Shaping a minibinder for a tetratricopeptide repeat protein

A tryptophan, with its broad ring and an NH that can donate a hydrogen bond, is the most distinctive residue of this site. It lies on a helix of the target, a tetratricopeptide repeat protein from Muribaculaceae, of which the sequence below may be one domain.

Target: MSIPSHILNLIENNAVDEAIVSLDRFIEESGDSAEAYFQRGKLHWQAGHRREAINDYHRAVDIDSASPAREALRLSMSIMNFYNTDLYNP

Starting binder, 94 residues: SFYVRDPERFLKELLRDLRRRVRNPDIRRFIDEALDKIDRNGLKGLSSYEIAPLASIFMRADPAYYRRKFGLPPNATVLDMRDRIRALVIQSLR

All structures and changes in binding here come from computation, not experiment.

The binder's third helix lies across that tryptophan, W45, and the target's Q46 and I79. Its second helix meets target L75 and S78, and the preceding loop runs along target D86 to Y88. Every substitution is in the binder, and each mutant is compared with the reference, the best design so far.

Problem. Would F30L hurt the binder's grip on the target?

Solution. Yes, it is predicted to weaken binding greatly. F30, in the second helix, rests against target L75. With leucine, no reliable bound structure emerges, so there are no new contacts to inspect. The larger aromatic side chain may suit this greasy spot better.

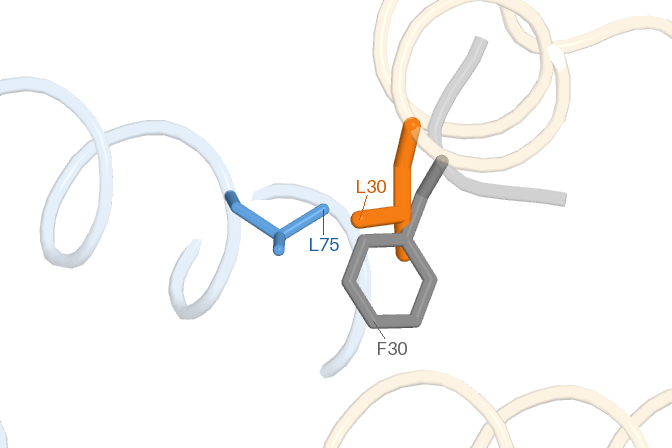
F30L beside target L75, with the old side chain gray, the new one orange and target residues blue. Throughout, dashed lines are the polar contacts of just the one model drawn; the text goes by what most predictions agree on, which may be fewer bonds.

Problem. Suppose someone swaps in R23Y. Is that an upgrade for binding?

Solution. No, a predicted downgrade. In the loop, R23 lies along target D86, L87 and Y88 and forms a backbone hydrogen bond with D86. Tyrosine only grazes D86 and L87, and the nearby backbone bond from binder R21 to target Y88 also goes. A flexible, positive side chain probably fits beside the aspartate better than a stiff ring.

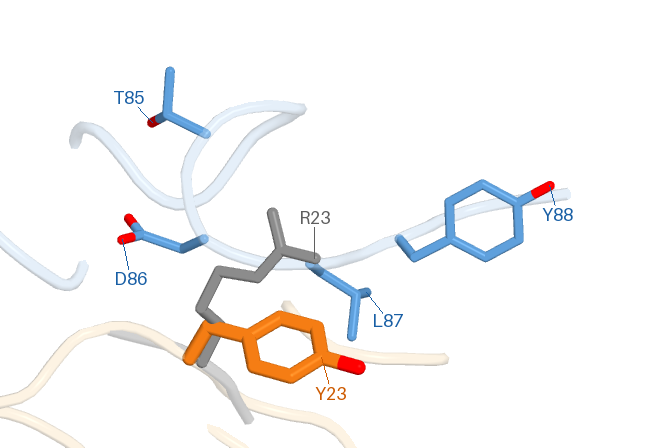
R23Y with target T85, D86, L87 and Y88.

Problem. Does R21L compromise binding relative to the reference?

Solution. Yes, severely, by prediction. R21, in the first helix, makes a backbone hydrogen bond with target Y88, whereas the mutant cannot be placed on the target with confidence. Leucine has the same backbone groups, so that bond alone does not explain the loss.

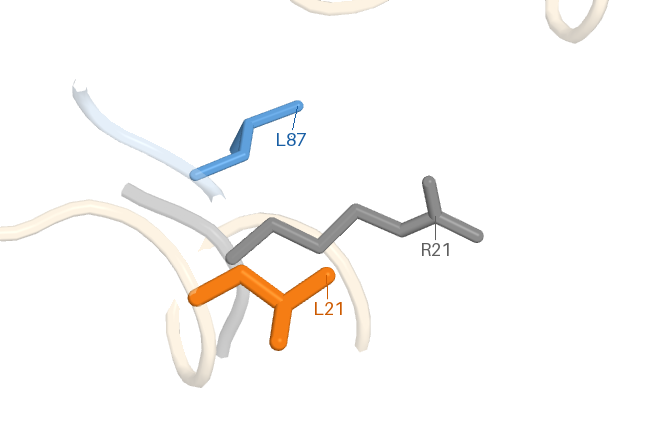
R21L near target L87.

Problem. Does the S56D mutant retain less affinity than the reference?

Solution. No, it is predicted to hold more. S56, in the third helix, hydrogen-bonds to target W45 and touches I79. Aspartate keeps both interactions, presses against the tryptophan and adds a salt bridge to target R50. Pairing with that positive charge probably outweighs some lost contact with target F82. This mutant becomes the reference.

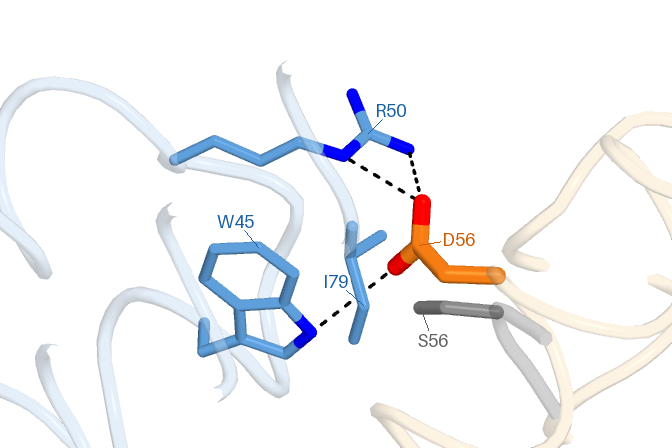
S56D among target W45, R50 and I79.

Problem. Which word fits binding with S48N, D62N and V78S together: stronger or weaker?

Solution. Stronger, in the model. S48, in the third helix, hydrogen-bonds to target N14 and Q46. Asparagine keeps the bond to N14 but merely leans on Q46. Loop position 62 has no lasting target contact before or after, and position 78, in the fifth helix, only brushes target R50 either way. The contacts offer no clear explanation, and no single substitution can take the credit. All three enter the reference.

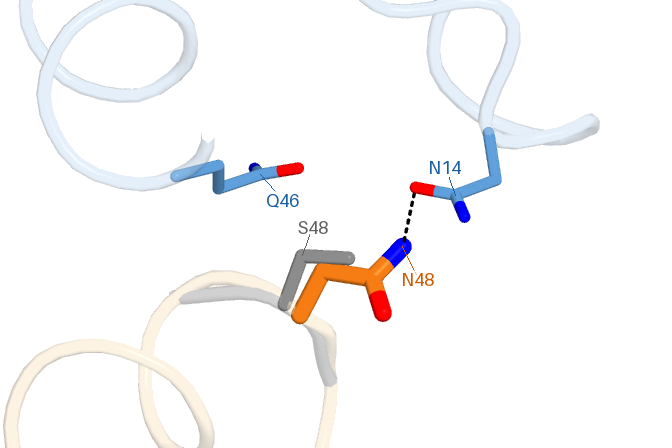
S48N with target N14 and Q46.

Problem. How does A61L affect the thermodynamic favourability of binding?

Solution. The computed favourability goes down. A61, in the third helix, scarcely reaches target F82 and L87, while leucine settles against both. Added hydrophobic contact usually helps, but here the bulk may crowd the target's helix and adjoining loop.

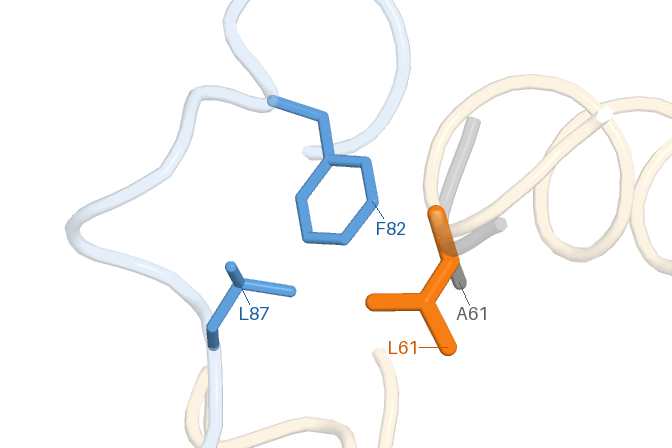
A61L beside target F82 and L87.

Problem. Would R60W hurt the binder's grip?

Solution. Yes, the predicted grip weakens sharply. R60, in the third helix, lies against target I79 and F82 and donates a hydrogen bond to the backbone of I79. Tryptophan keeps only the F82 contact. It removes a positive charge from beside target R50, and binder D26 gains a salt bridge to target R74, but neither seems to repay the lost hold on I79.

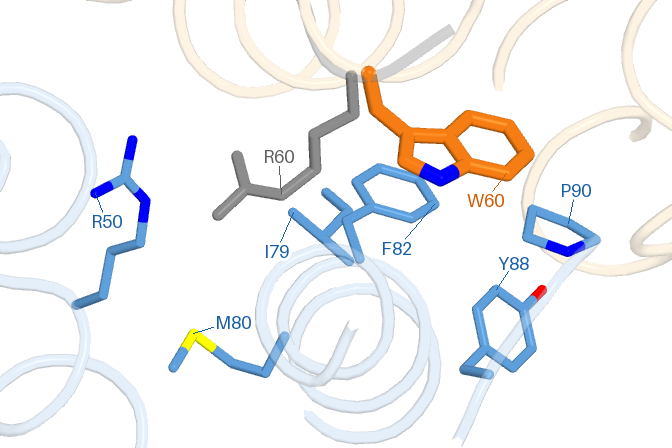
R60W with target R50, I79, F82 and neighbouring residues.

Problem. Suppose F30I is swapped in. Is that an upgrade?

Solution. No, the model marks it as a downgrade. Isoleucine keeps the phenylalanine's contact with target L75 and also reaches I79, while binder D26 forms a salt bridge with target R74. These gains do not account for the result. As with leucine, an aliphatic side chain may be a poor match for the shape the ring fills.

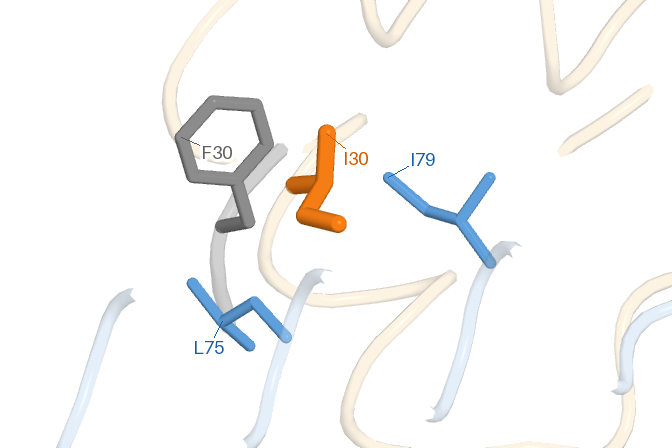
F30I beside target L75 and I79.

Problem. Do R28V, F30I and R86N together compromise binding?

Solution. Yes, they are expected to. I30 again touches target L75 and I79. R28, in the second helix, and R86, in the fifth, lose their faint contacts with target Y88 and N14 respectively. Since F30I is unfavourable alone, it could explain the decline, leaving the effects of the other two uncertain.

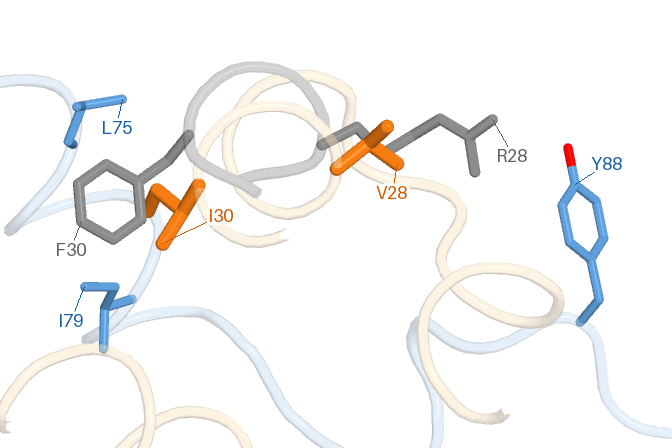
F30I and R28V with target L75, I79 and Y88.

Problem. Does the Y49K mutant retain less affinity than the reference?

Solution. Yes, far less is predicted. Y49, in the third helix, lies against target K42, and so does its replacement. The likely cost is trading a broad ring, which can cover a lysine's hydrocarbon stem, for a second positive charge.

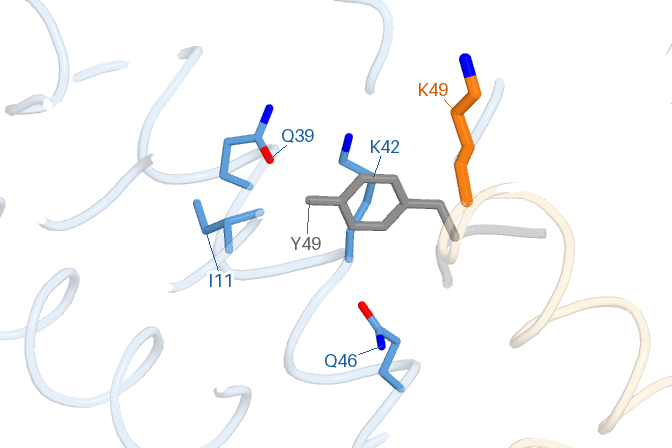
Y49K with target I11, Q39, K42 and Q46.

Problem. Is binding with R60F stronger or weaker?

Solution. Much weaker, as modelled. Phenylalanine preserves the arginine's contacts with target I79 and F82 and adds Y83, but it cannot hydrogen-bond to the I79 backbone. Both aromatic replacements lose that bond, which suggests it matters more than hydrophobic coverage.

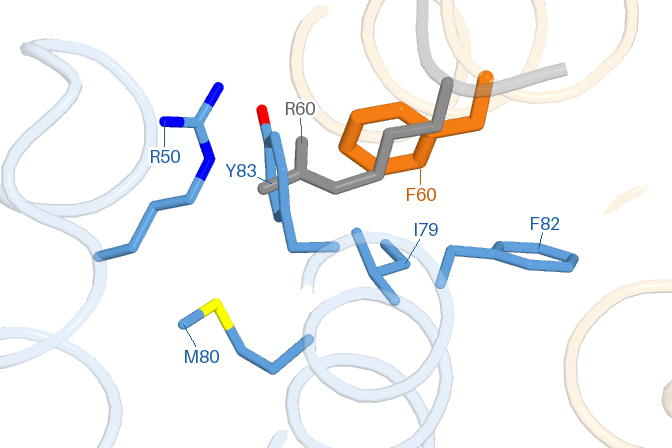
R60F among target R50, I79, M80, F82 and Y83.

Problem. How does A52T affect the favourability of binding?

Solution. The predicted favourability drops steeply. Alanine and threonine both sit against target Q46 from the third helix, so the contacts leave the reason open. A side chain branched next to the backbone may be too wide here, and threonine is also less comfortable in a helix.

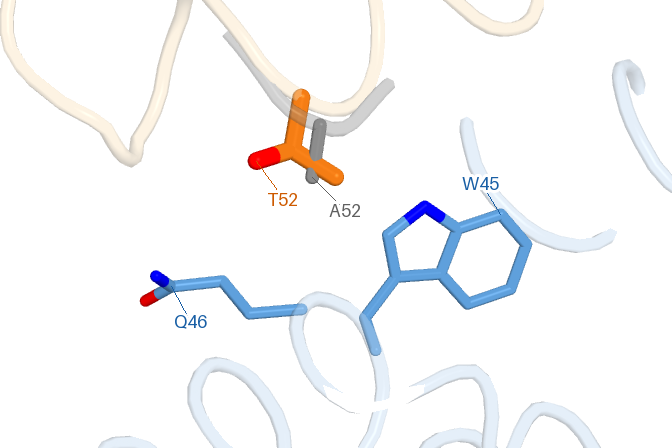
A52T beside target W45 and Q46.

Problem. Would A61M hurt the binder's grip?

Solution. Yes, weaker binding is predicted. Where alanine skims target F82 and L87, methionine stretches to L87 and Y88. Even a flexible hydrophobic side chain appears to be more than this position comfortably holds.

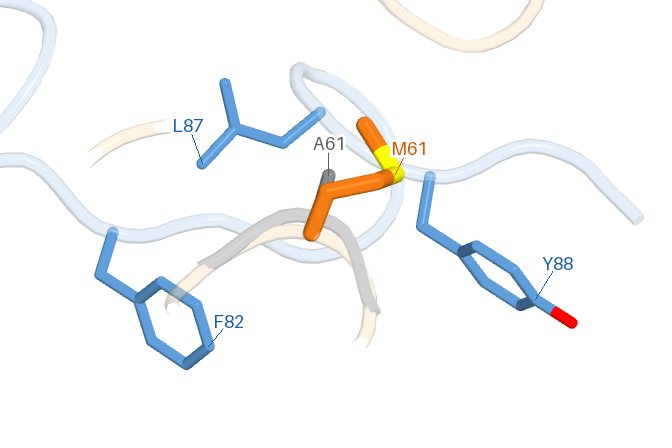
A61M with target F82, L87 and Y88.

Problem. Suppose the substitution is A61E. Is that an upgrade?

Solution. No, it is a large computed downgrade. Glutamate exchanges alanine's light contacts for a hydrogen bond to target Y83. It adds bulk, as leucine and methionine do, and placing a charge near the greasy F82 and L87 of the target probably costs more still.

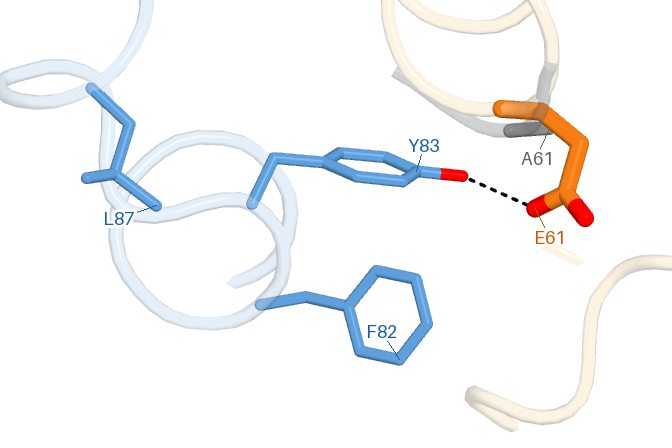
A61E with target F82, Y83 and L87.

Problem. Does P53L compromise binding relative to the reference?

Solution. No, it is a large predicted improvement. Both proline and leucine meet target W45, but the surroundings change. Binder Y49 now also touches W45 and hydrogen-bonds to target Y57, and binder D26 forms a salt bridge with target R74. Leucine may cover the tryptophan better, and restoring the backbone NH that proline lacks may let the third helix settle. This mutant becomes the reference.

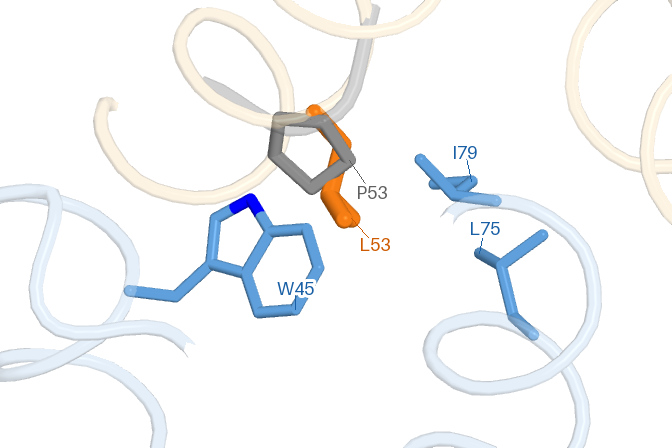
P53L among target W45, L75 and I79.

Problem. Does the L79F mutant retain less affinity than the reference?

Solution. No, its predicted affinity is about the same. Binder L79, in the fifth helix, hardly meets target Q46, A47 and G48, whereas phenylalanine rests on the last two. Meanwhile, binder D56 loses its packing against target W45, and binder A61 its contact with target F82. Gains and losses may cancel, and the reference is unchanged.

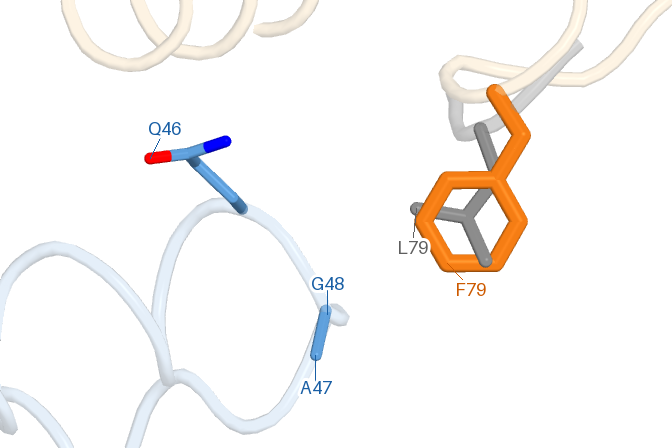
L79F beside target Q46, A47 and G48.

Problem. Is binding with R21M stronger or weaker?

Solution. Neither, as the predictions are about equal. Methionine keeps the backbone hydrogen bond to target Y88, so the charge seems dispensable. A long, unbranched side chain may fit where leucine does not, although leucine was tried in an earlier reference. R21 stays.

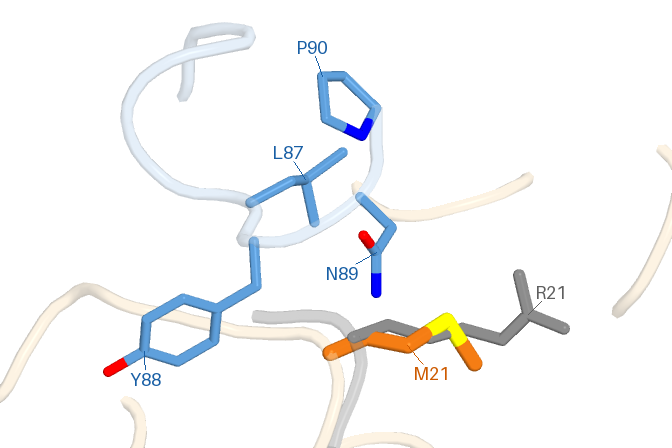
R21M with target L87, Y88, N89 and P90.

Problem. How do R20W, D56E and R82L together affect the favourability of binding?

Solution. It is essentially unaffected in the model. Position 20, in the first helix, loses a glancing contact with target Y88. E56 keeps the salt bridge to target R50 and touches I79, but gives up the hydrogen bond to W45. In the fifth helix, L82 loses the arginine's bond to the backbone of target Q46. Binder R60 gains backbone bonds with target M80 and N84, which may compensate. The individual effects cannot be separated, and none of these substitutions is kept.

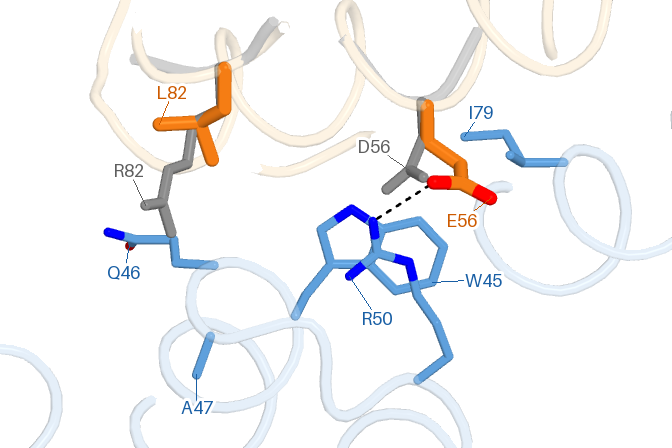
D56E and R82L with target W45, Q46, A47, R50 and I79.

Problem. Would D26E, F30Y and I57L together hurt the binder's grip?

Solution. Yes, they are predicted to weaken it. In the second helix, D26 forms a salt bridge with target R74 and a hydrogen bond with target S78. Glutamate keeps the hydrogen bond, but loses the bridge and approaches the negative E71 of the target. Y30 still meets target L75, and L57, in the third helix, still meets target I79. The poorer charge pairing is a plausible cause, though it is not isolated.

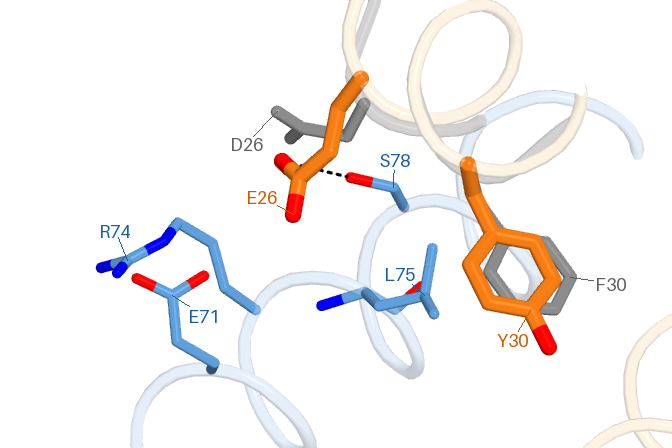
D26E and F30Y with target E71, R74, L75 and S78.

The best design overall carries S48N, P53L, S56D, D62N and V78S. It is predicted to bind far better than the starting binder, with a confidently modelled interface.

Final binder: SFYVRDPERFLKELLRDLRRRVRNPDIRRFIDEALDKIDRNGLKGLSNYEIALLADIFMRANPAYYRRKFGLPPNATSLDMRDRIRALVIQSLR

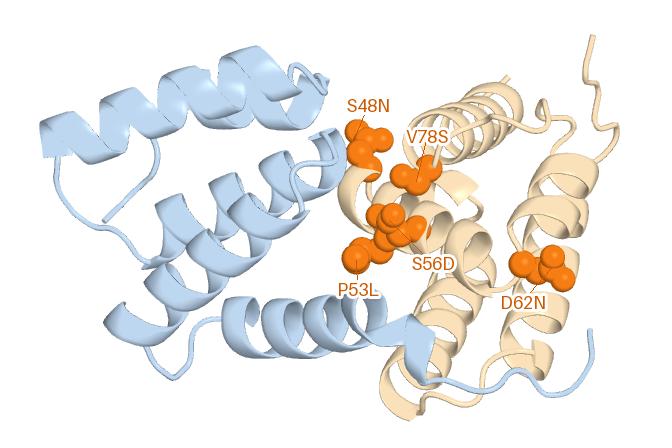
The final complex, with the target pale blue, the binder pale orange and side chains that differ from the start as orange spheres.

The predictions favour an interface built on the binder's third helix. Around target W45, they prefer leucine to proline at 53, an acidic residue at 56 to pair with target R50, and tyrosine at 49 to cover target K42 and reach Y57. Arginine at 60 is favoured, probably for its hydrogen bond to the target backbone.

On the flank, they favour phenylalanine at 30 against target L75 and arginine at 23 along the target's loop. The best design also keeps aspartate at 26 beside target R74, and isoleucines at 27 and 57 against target I79. Position 21 accepts arginine or methionine.

They disfavour anything tried that is larger than alanine at 52 or 61, lysine at 49, aromatic rings at 60, tyrosine at 23, leucine at 21, and leucine or isoleucine at 30. On this target, added contact alone is a poor guide to predicted binding, and shape and charge appear to count for more.